Biochemist: The target is a YbaB/EbfC DNA-binding family protein from Streptosporangiaceae: MSVSTDDSDQLRSLSSWLEPEPELRGRVGAVERDPAPGTLGPVTEALQIALGSGGAVAALSGVVVAWLGSRPGDVTVKLVRGEDQIEVSAGRVRSLDAGKLVDLTAEIAKVLEDPDDR

The starting minibinder is: SIIAAIIAHLISGILMMIFAKIGGSKEISREEVKVAREIARQFVNGEIDSDEVENKVEEFIEKNNPGPDEYEEEIEYYINLLLELLREYEENQ

The two are predicted to dock like this:
Amino acid sequence: MSVSTDDSDQLRSLSSWLEPEPELRGRVGAVERDPAPGTLGPVTEALQIALGSGGAVAALSGVVVAWLGSRPGDVTVKLVRGEDQIEVSAGRVRSLDAGKLVDLTAEIAKVLEDPDDR
Amino acid sequence: SIIAAIIAHLISGILMMIFAKIGGSKEISREEVKVAREIARQFVNGEIDSDEVENKVEEFIEKNNPGPDEYEEEIEYYINLLLELLREYEENQ
Repeated sequence: MSVSTDDSDQLRSLSSWLEPEPELRGRVGAVERDPAPGTLGPVTEALQIALGSGGAVAALSGVVVAWLGSRPGDVTVKLVRGEDQIEVSAGRVRSLDAGKLVDLTAEIAKVLEDPDDR
Repeated sequence: SIIAAIIAHLISGILMMIFAKIGGSKEISREEVKVAREIARQFVNGEIDSDEVENKVEEFIEKNNPGPDEYEEEIEYYINLLLELLREYEENQ
């Protein structure tokens, strides 16, 4: 599955929150492209994440929501698994109470679930 | 269950957010990440209750609070959000 943002500089920050998770450790890769002419260094375009378990799905979903809640700006994250996708904005996350945060995180986890694991 | 795992990761993430804000840095330290994750693990496993989580957060604030003028409404908001999440989890066990 892949994770991208409308602010690609934020992907390294997100990766730093995901990599410590035991269920995700060693499963997070950066997708980079060559820099545009006149820019410095490669640009991280997306994160590729190997979801091997329901624990990995839960870890990704929870960390992404918490990470969005910590953003000072209005960044939007797009999570894609196969034909399924969901977009979540930092502004939306920051507007939710505890119960609605749990509901949103469960919605993300459902999008990321392997249909055969249901 | 997957719901319990989701809540554990939400708790640790909210704790990391609180710790970063109290420390006055936009960058959370590795030690703060480890503390946040351990608190979340202990709570979800039933080793500590919501009152103990609150005490650990207050202890962190006391150690790292730069002063009364630095105590933000935003930090209080996230602490209340954390406590609501903890109580909701305990009630649904």

Structural biologist: All structures and changes in binding here are predictions, not measurements.

Biochemist: Does L10P improve binding to the target?

Structural biologist: No, predicted binding worsens. Leu10, in the binder's first helix, rests against target Gly62, Val65, Val102 and Thr105. With proline, which probably disrupts the helix, no reliable pose emerges.

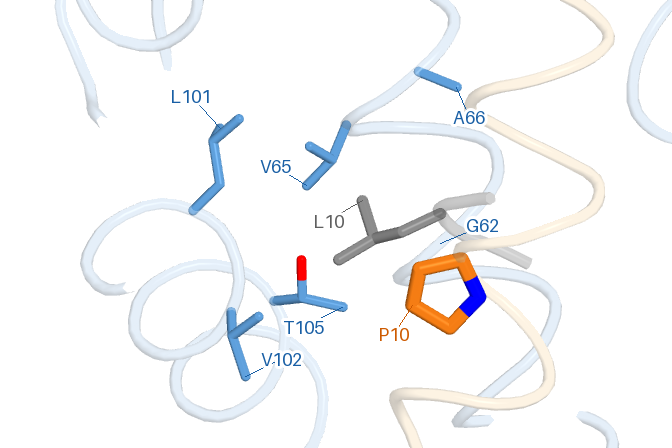
L10P near target Val65, Val102 and Thr105, with the old side chain gray, the new orange and target residues blue. Each close-up shows one of several predicted models, with close polar atoms joined by dashes; some don't hold up in repeat predictions, and the text doesn't count them.

Biochemist: Does E38K make it a weaker binder?

Structural biologist: No, modelled binding is essentially unchanged. Neither side chain at this second-helix position keeps contact with the target.

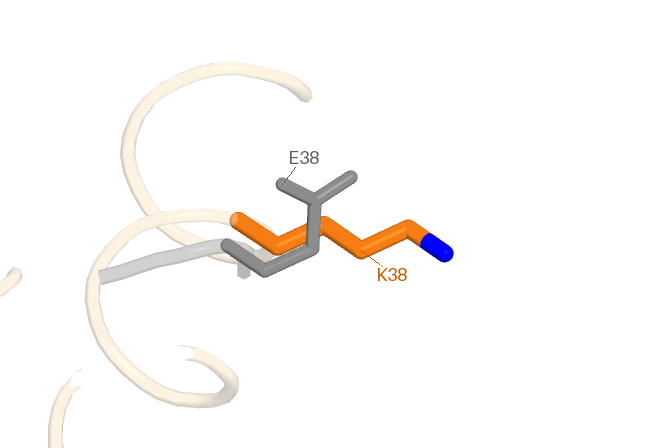
E38K, with no target residue close enough to draw.

Biochemist: Is binding impaired by L10V with M17K?

Structural biologist: Yes, severely, in the prediction. Binder Met17, also in the first helix, lies against target Gly69 and Ser70. The variant has no dependable pose, and neither substitution can be blamed alone.

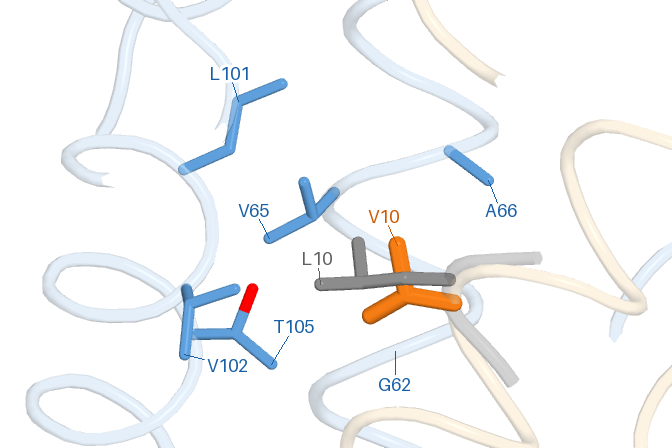
L10V near target Val65, Val102 and Thr105.

Biochemist: How would you rate R37L?

Structural biologist: Most likely neutral. Arg37, in the binder's second helix, forms a salt bridge with target Glu21 and leans on Pro22. Leucine only grazes that loop, so the bridge seems dispensable.

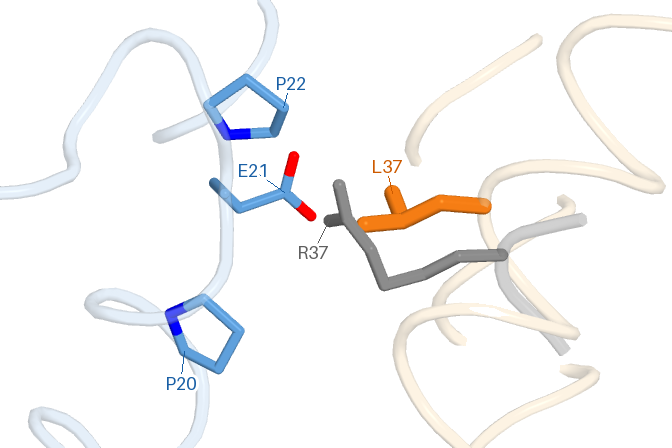
R37L beside target Pro20, Glu21 and Pro22.

Biochemist: True or false: relative to the reference, still our starting design, I6Y with L81T would favor binding.

Structural biologist: False; the pair is predicted to disfavor it. In the first helix, tyrosine keeps isoleucine's contacts with target Ala58, Thr105 and Ala106 and adds Ala109. In the fourth, Leu81 covers target Asp97, Ala98 and Leu101, while threonine just brushes Leu101. Binder His9 also loses target Gly62. Lost hydrophobic packing may matter, but the effects aren't separable.

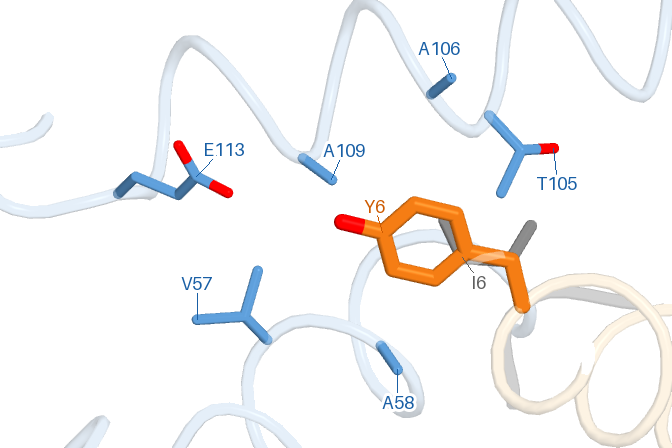
I6Y near target Ala58, Thr105, Ala106 and Ala109.

Biochemist: With L10Y, would the complex be more or less stable?

Structural biologist: Less stable, as modelled. Tyrosine keeps target Val65 and reaches Ala66 and Leu101, but gives up Gly62, Val102 and Thr105. Binder Ile6 and His9 shift their contacts too, suggesting the ring is too bulky.

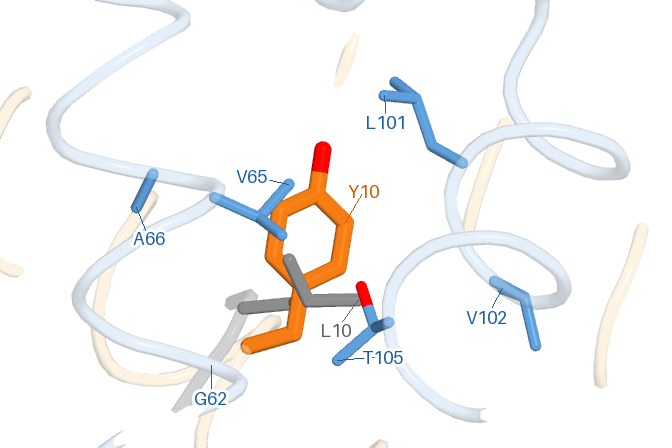
L10Y among target Val65, Ala66, Leu101 and Val102.

Biochemist: Does L10Q improve binding?

Structural biologist: No, computed binding is worse. Glutamine hydrogen-bonds to target Thr105 and retains Val102, but loses Gly62 and Val65, while binder His9 loses its hydrogen bond to target Glu21. A polar amide seems ill suited to this largely nonpolar patch.

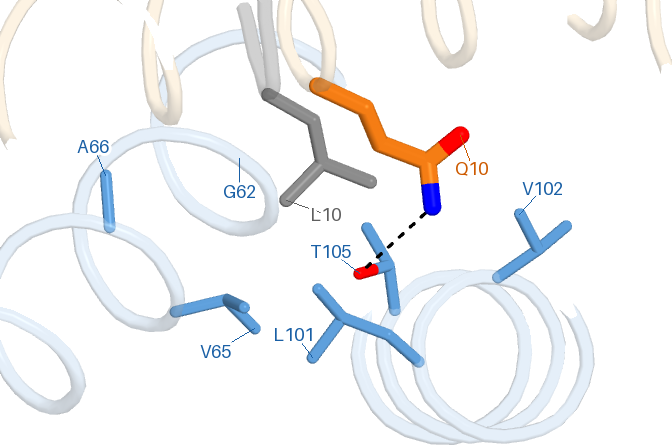
L10Q near target Val65, Val102 and Thr105.

Biochemist: Does I28P weaken binding?

Structural biologist: No, it's predicted to strengthen it, and this variant becomes the reference. In the loop after the binder's first helix, isoleucine hardly reaches target Trp17, whereas proline sits against it. Binder Tyr78 also gains packing against target Gly69. Proline may stiffen the loop, and its ring suits an aromatic partner.

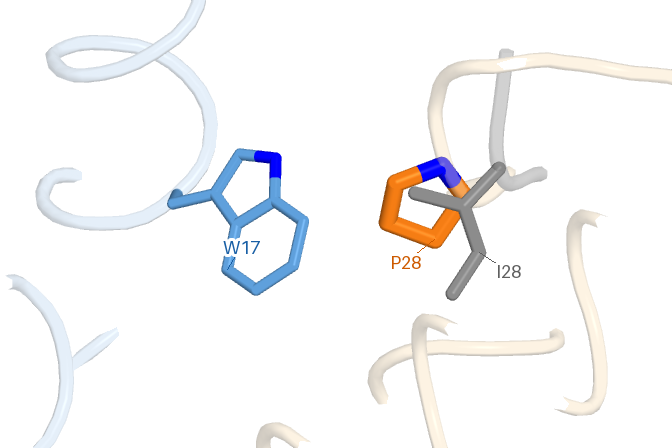
I28P beside target Trp17.

Biochemist: Is binding impaired by L10I?

Structural biologist: Yes, the prediction has it impaired. In the current reference, Leu10 touches target Val65 and Val102. Isoleucine trades Val65 for Thr105, and binder Tyr78 loses its packing against target Gly69. Since these side chains are isomers, shape apparently matters as well as hydrophobicity.

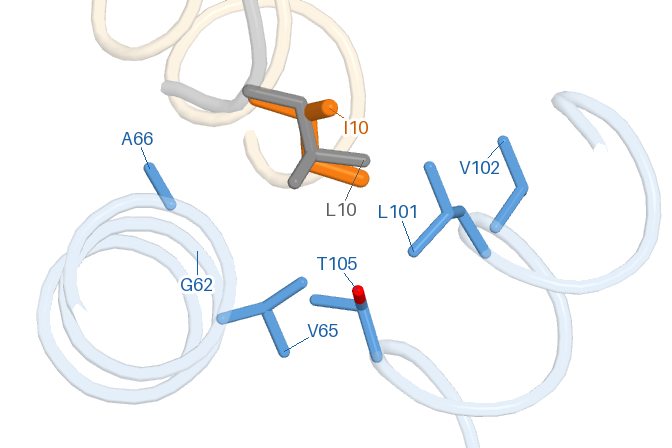
L10I near target Val65, Val102 and Thr105.

Biochemist: How do you rate M17T?

Structural biologist: Most likely very beneficial; the predicted gain is large, and we carry it forward. Both methionine and threonine contact target Ser70, and binder Arg37 loses a hydrogen bond to the backbone of target Pro20. The contacts don't explain the gain.

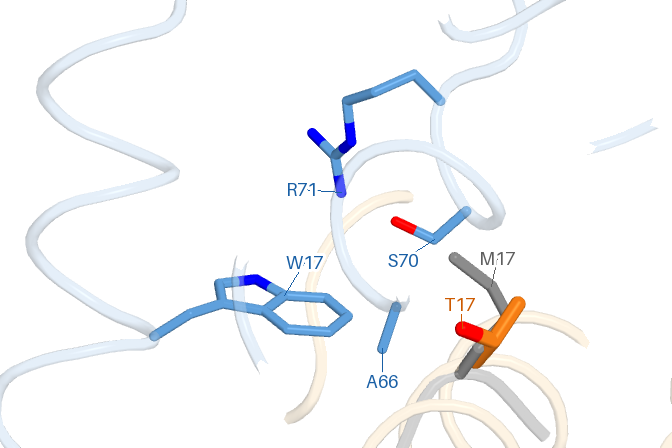
M17T near target Trp17, Ala66, Ser70 and Arg71.

Biochemist: True or false: V33M with Y78Q would favor binding over the reference.

Structural biologist: True, by prediction, and both join the reference. In the second helix, valine touches target Pro20, while the longer methionine also reaches Trp17. In the fourth, glutamine keeps tyrosine's hydrogen bond to the backbone of target Gly69 but not its packing. Elsewhere, binder His9 gains a hydrogen bond to target Glu23, binder Arg30 meets target Pro20, and binder Glu74 forms a salt bridge with target Arg94. Neither substitution can take sole credit.

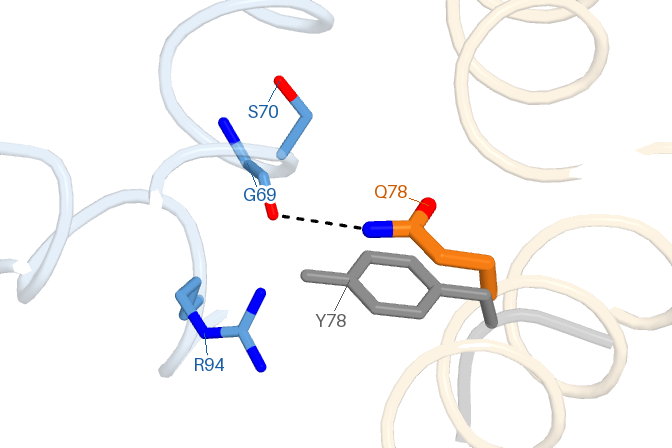
Y78Q near target Gly69, Ser70 and Arg94.

Biochemist: Would M16A with P28A make the complex more or less stable?

Structural biologist: About equally stable, as computed. Binder Met16, in the first helix, and Pro28 both lie against target Trp17, and neither alanine stays in touch. Binder Met33 also loses target Pro20, and binder His9 loses target Glu23. So proline's contact alone may not explain its earlier benefit.

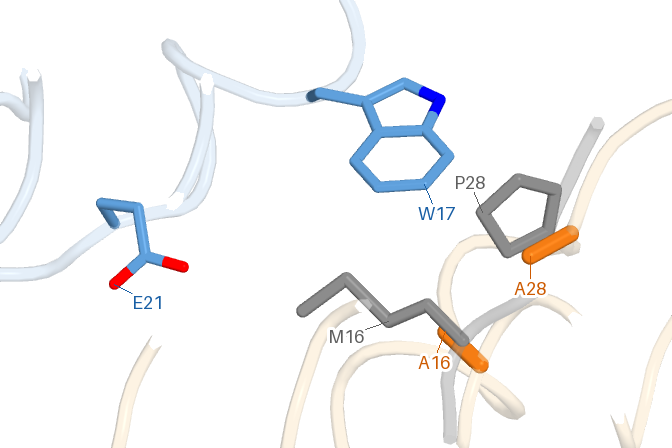
M16A and P28A near target Trp17 and Glu21.

Biochemist: Does P28V with M33Y improve binding?

Structural biologist: No, predicted binding is far worse. Both positions lose target Trp17, although tyrosine stays against Pro20 and hydrogen-bonds to its backbone. Binder Arg30 loses target Pro20, and binder His9 loses target Glu23. Since losing Pro28 was tolerated in the alanine pair, tyrosine's bulk is a suspect, but valine could contribute.

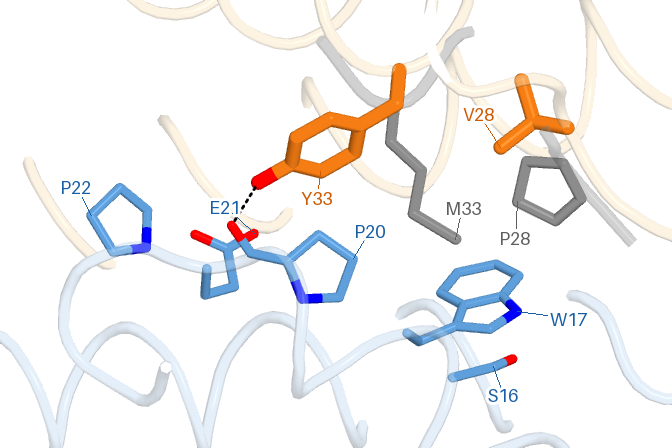
P28V and M33Y near target Trp17, Pro20 and Glu21.

Biochemist: Do R37Q and E84Q together make a weaker binder?

Structural biologist: No, modelled binding stays about level. Binder Gln37 replaces the salt bridge to target Glu21 with a hydrogen bond and leaves Pro22. In the binder's fourth helix, Gln84 removes a like-charge pairing with target Asp97, but loses glutamate's packing and backbone hydrogen bond at Ala98. Gains and losses may cancel.

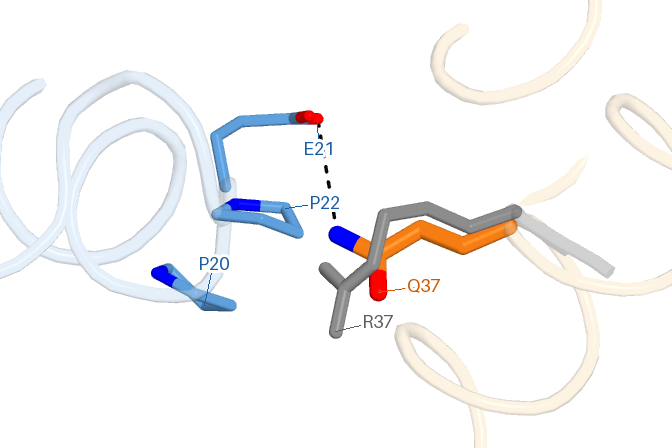
R37Q beside target Pro20, Glu21 and Pro22.

Biochemist: Is binding impaired by E88L?

Structural biologist: No, it's expected to be preserved. Glu88, in the binder's fourth helix, hydrogen-bonds to the backbone of target Gly99. Leucine merely skims Ala98, Gly99 and Val102, so that bond appears optional.

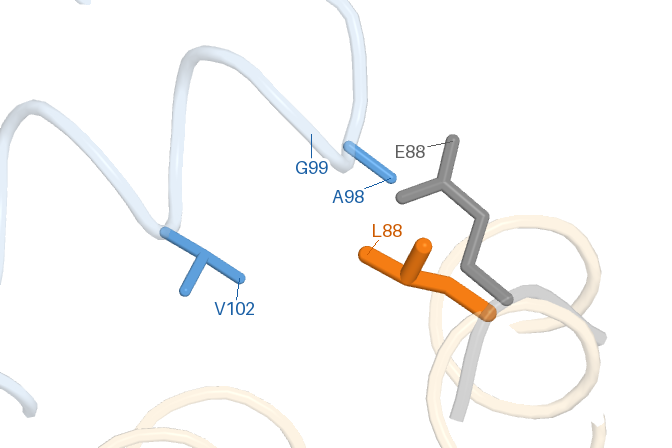
E88L near target Ala98, Gly99 and Val102.

Biochemist: What's your rating of Y77R?

Structural biologist: Neutral, most likely. Like tyrosine, arginine at this fourth-helix position lies along target Arg94 and hydrogen-bonds to its backbone. It adds a bond to the backbone of target Gly69, and binder Leu10 gains target Leu101. But binder Glu74 loses its salt bridge to target Arg94, perhaps offsetting those gains.

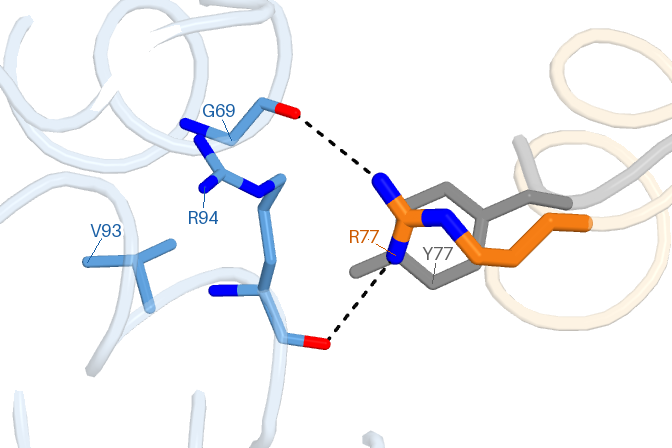
Y77R near target Gly69, Val93 and Arg94.

Biochemist: Which design is best overall?

Structural biologist: The reference carrying M17T, I28P, V33M and Y78Q, predicted to bind far better than the start: SIIAAIIAHLISGILMTIFAKIGGSKEPSREEMKVAREIARQFVNGEIDSDEVENKVEEFIEKNNPGPDEYEEEIEYQINLLLELLREYEENQ

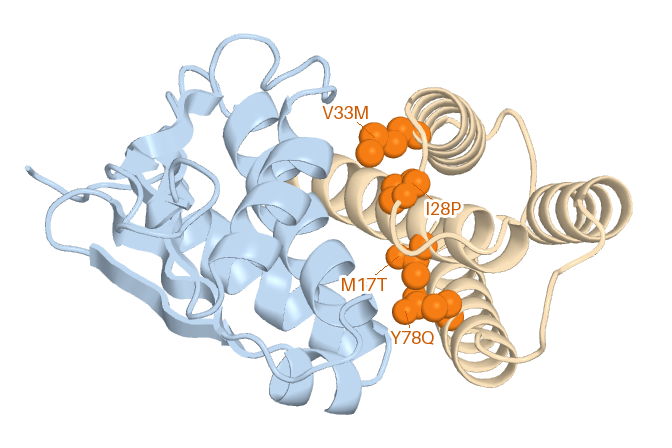
The final complex, with the target pale blue, the binder pale orange and changed side chains as orange spheres.

Biochemist: What does this target want from a binder?

Structural biologist: The predictions favor a hydrophobic core: binder Ile6, Ile7 and Leu10 against the target's helical surface around Ala58, Val65, Val102 and Thr105, with binder Leu81 covering target Ala98 and Leu101. Leucine outperforms proline, tyrosine, glutamine and isoleucine at position 10. They also favor threonine over methionine at 17, beside target Ser70, and proline over isoleucine at 28, beside target Trp17. Binder Met33, spanning target Trp17 and Pro20, and Gln78, bonded to the backbone of target Gly69, are favored as a pair.

Binder positions 37, 38, 77, 84 and 88 tolerate the substitutions tried, so extra polar contacts there may offer little. The predictions argue against replacing Leu10, and against pairing Tyr6 with Thr81, Val10 with Lys17, or Val28 with Tyr33.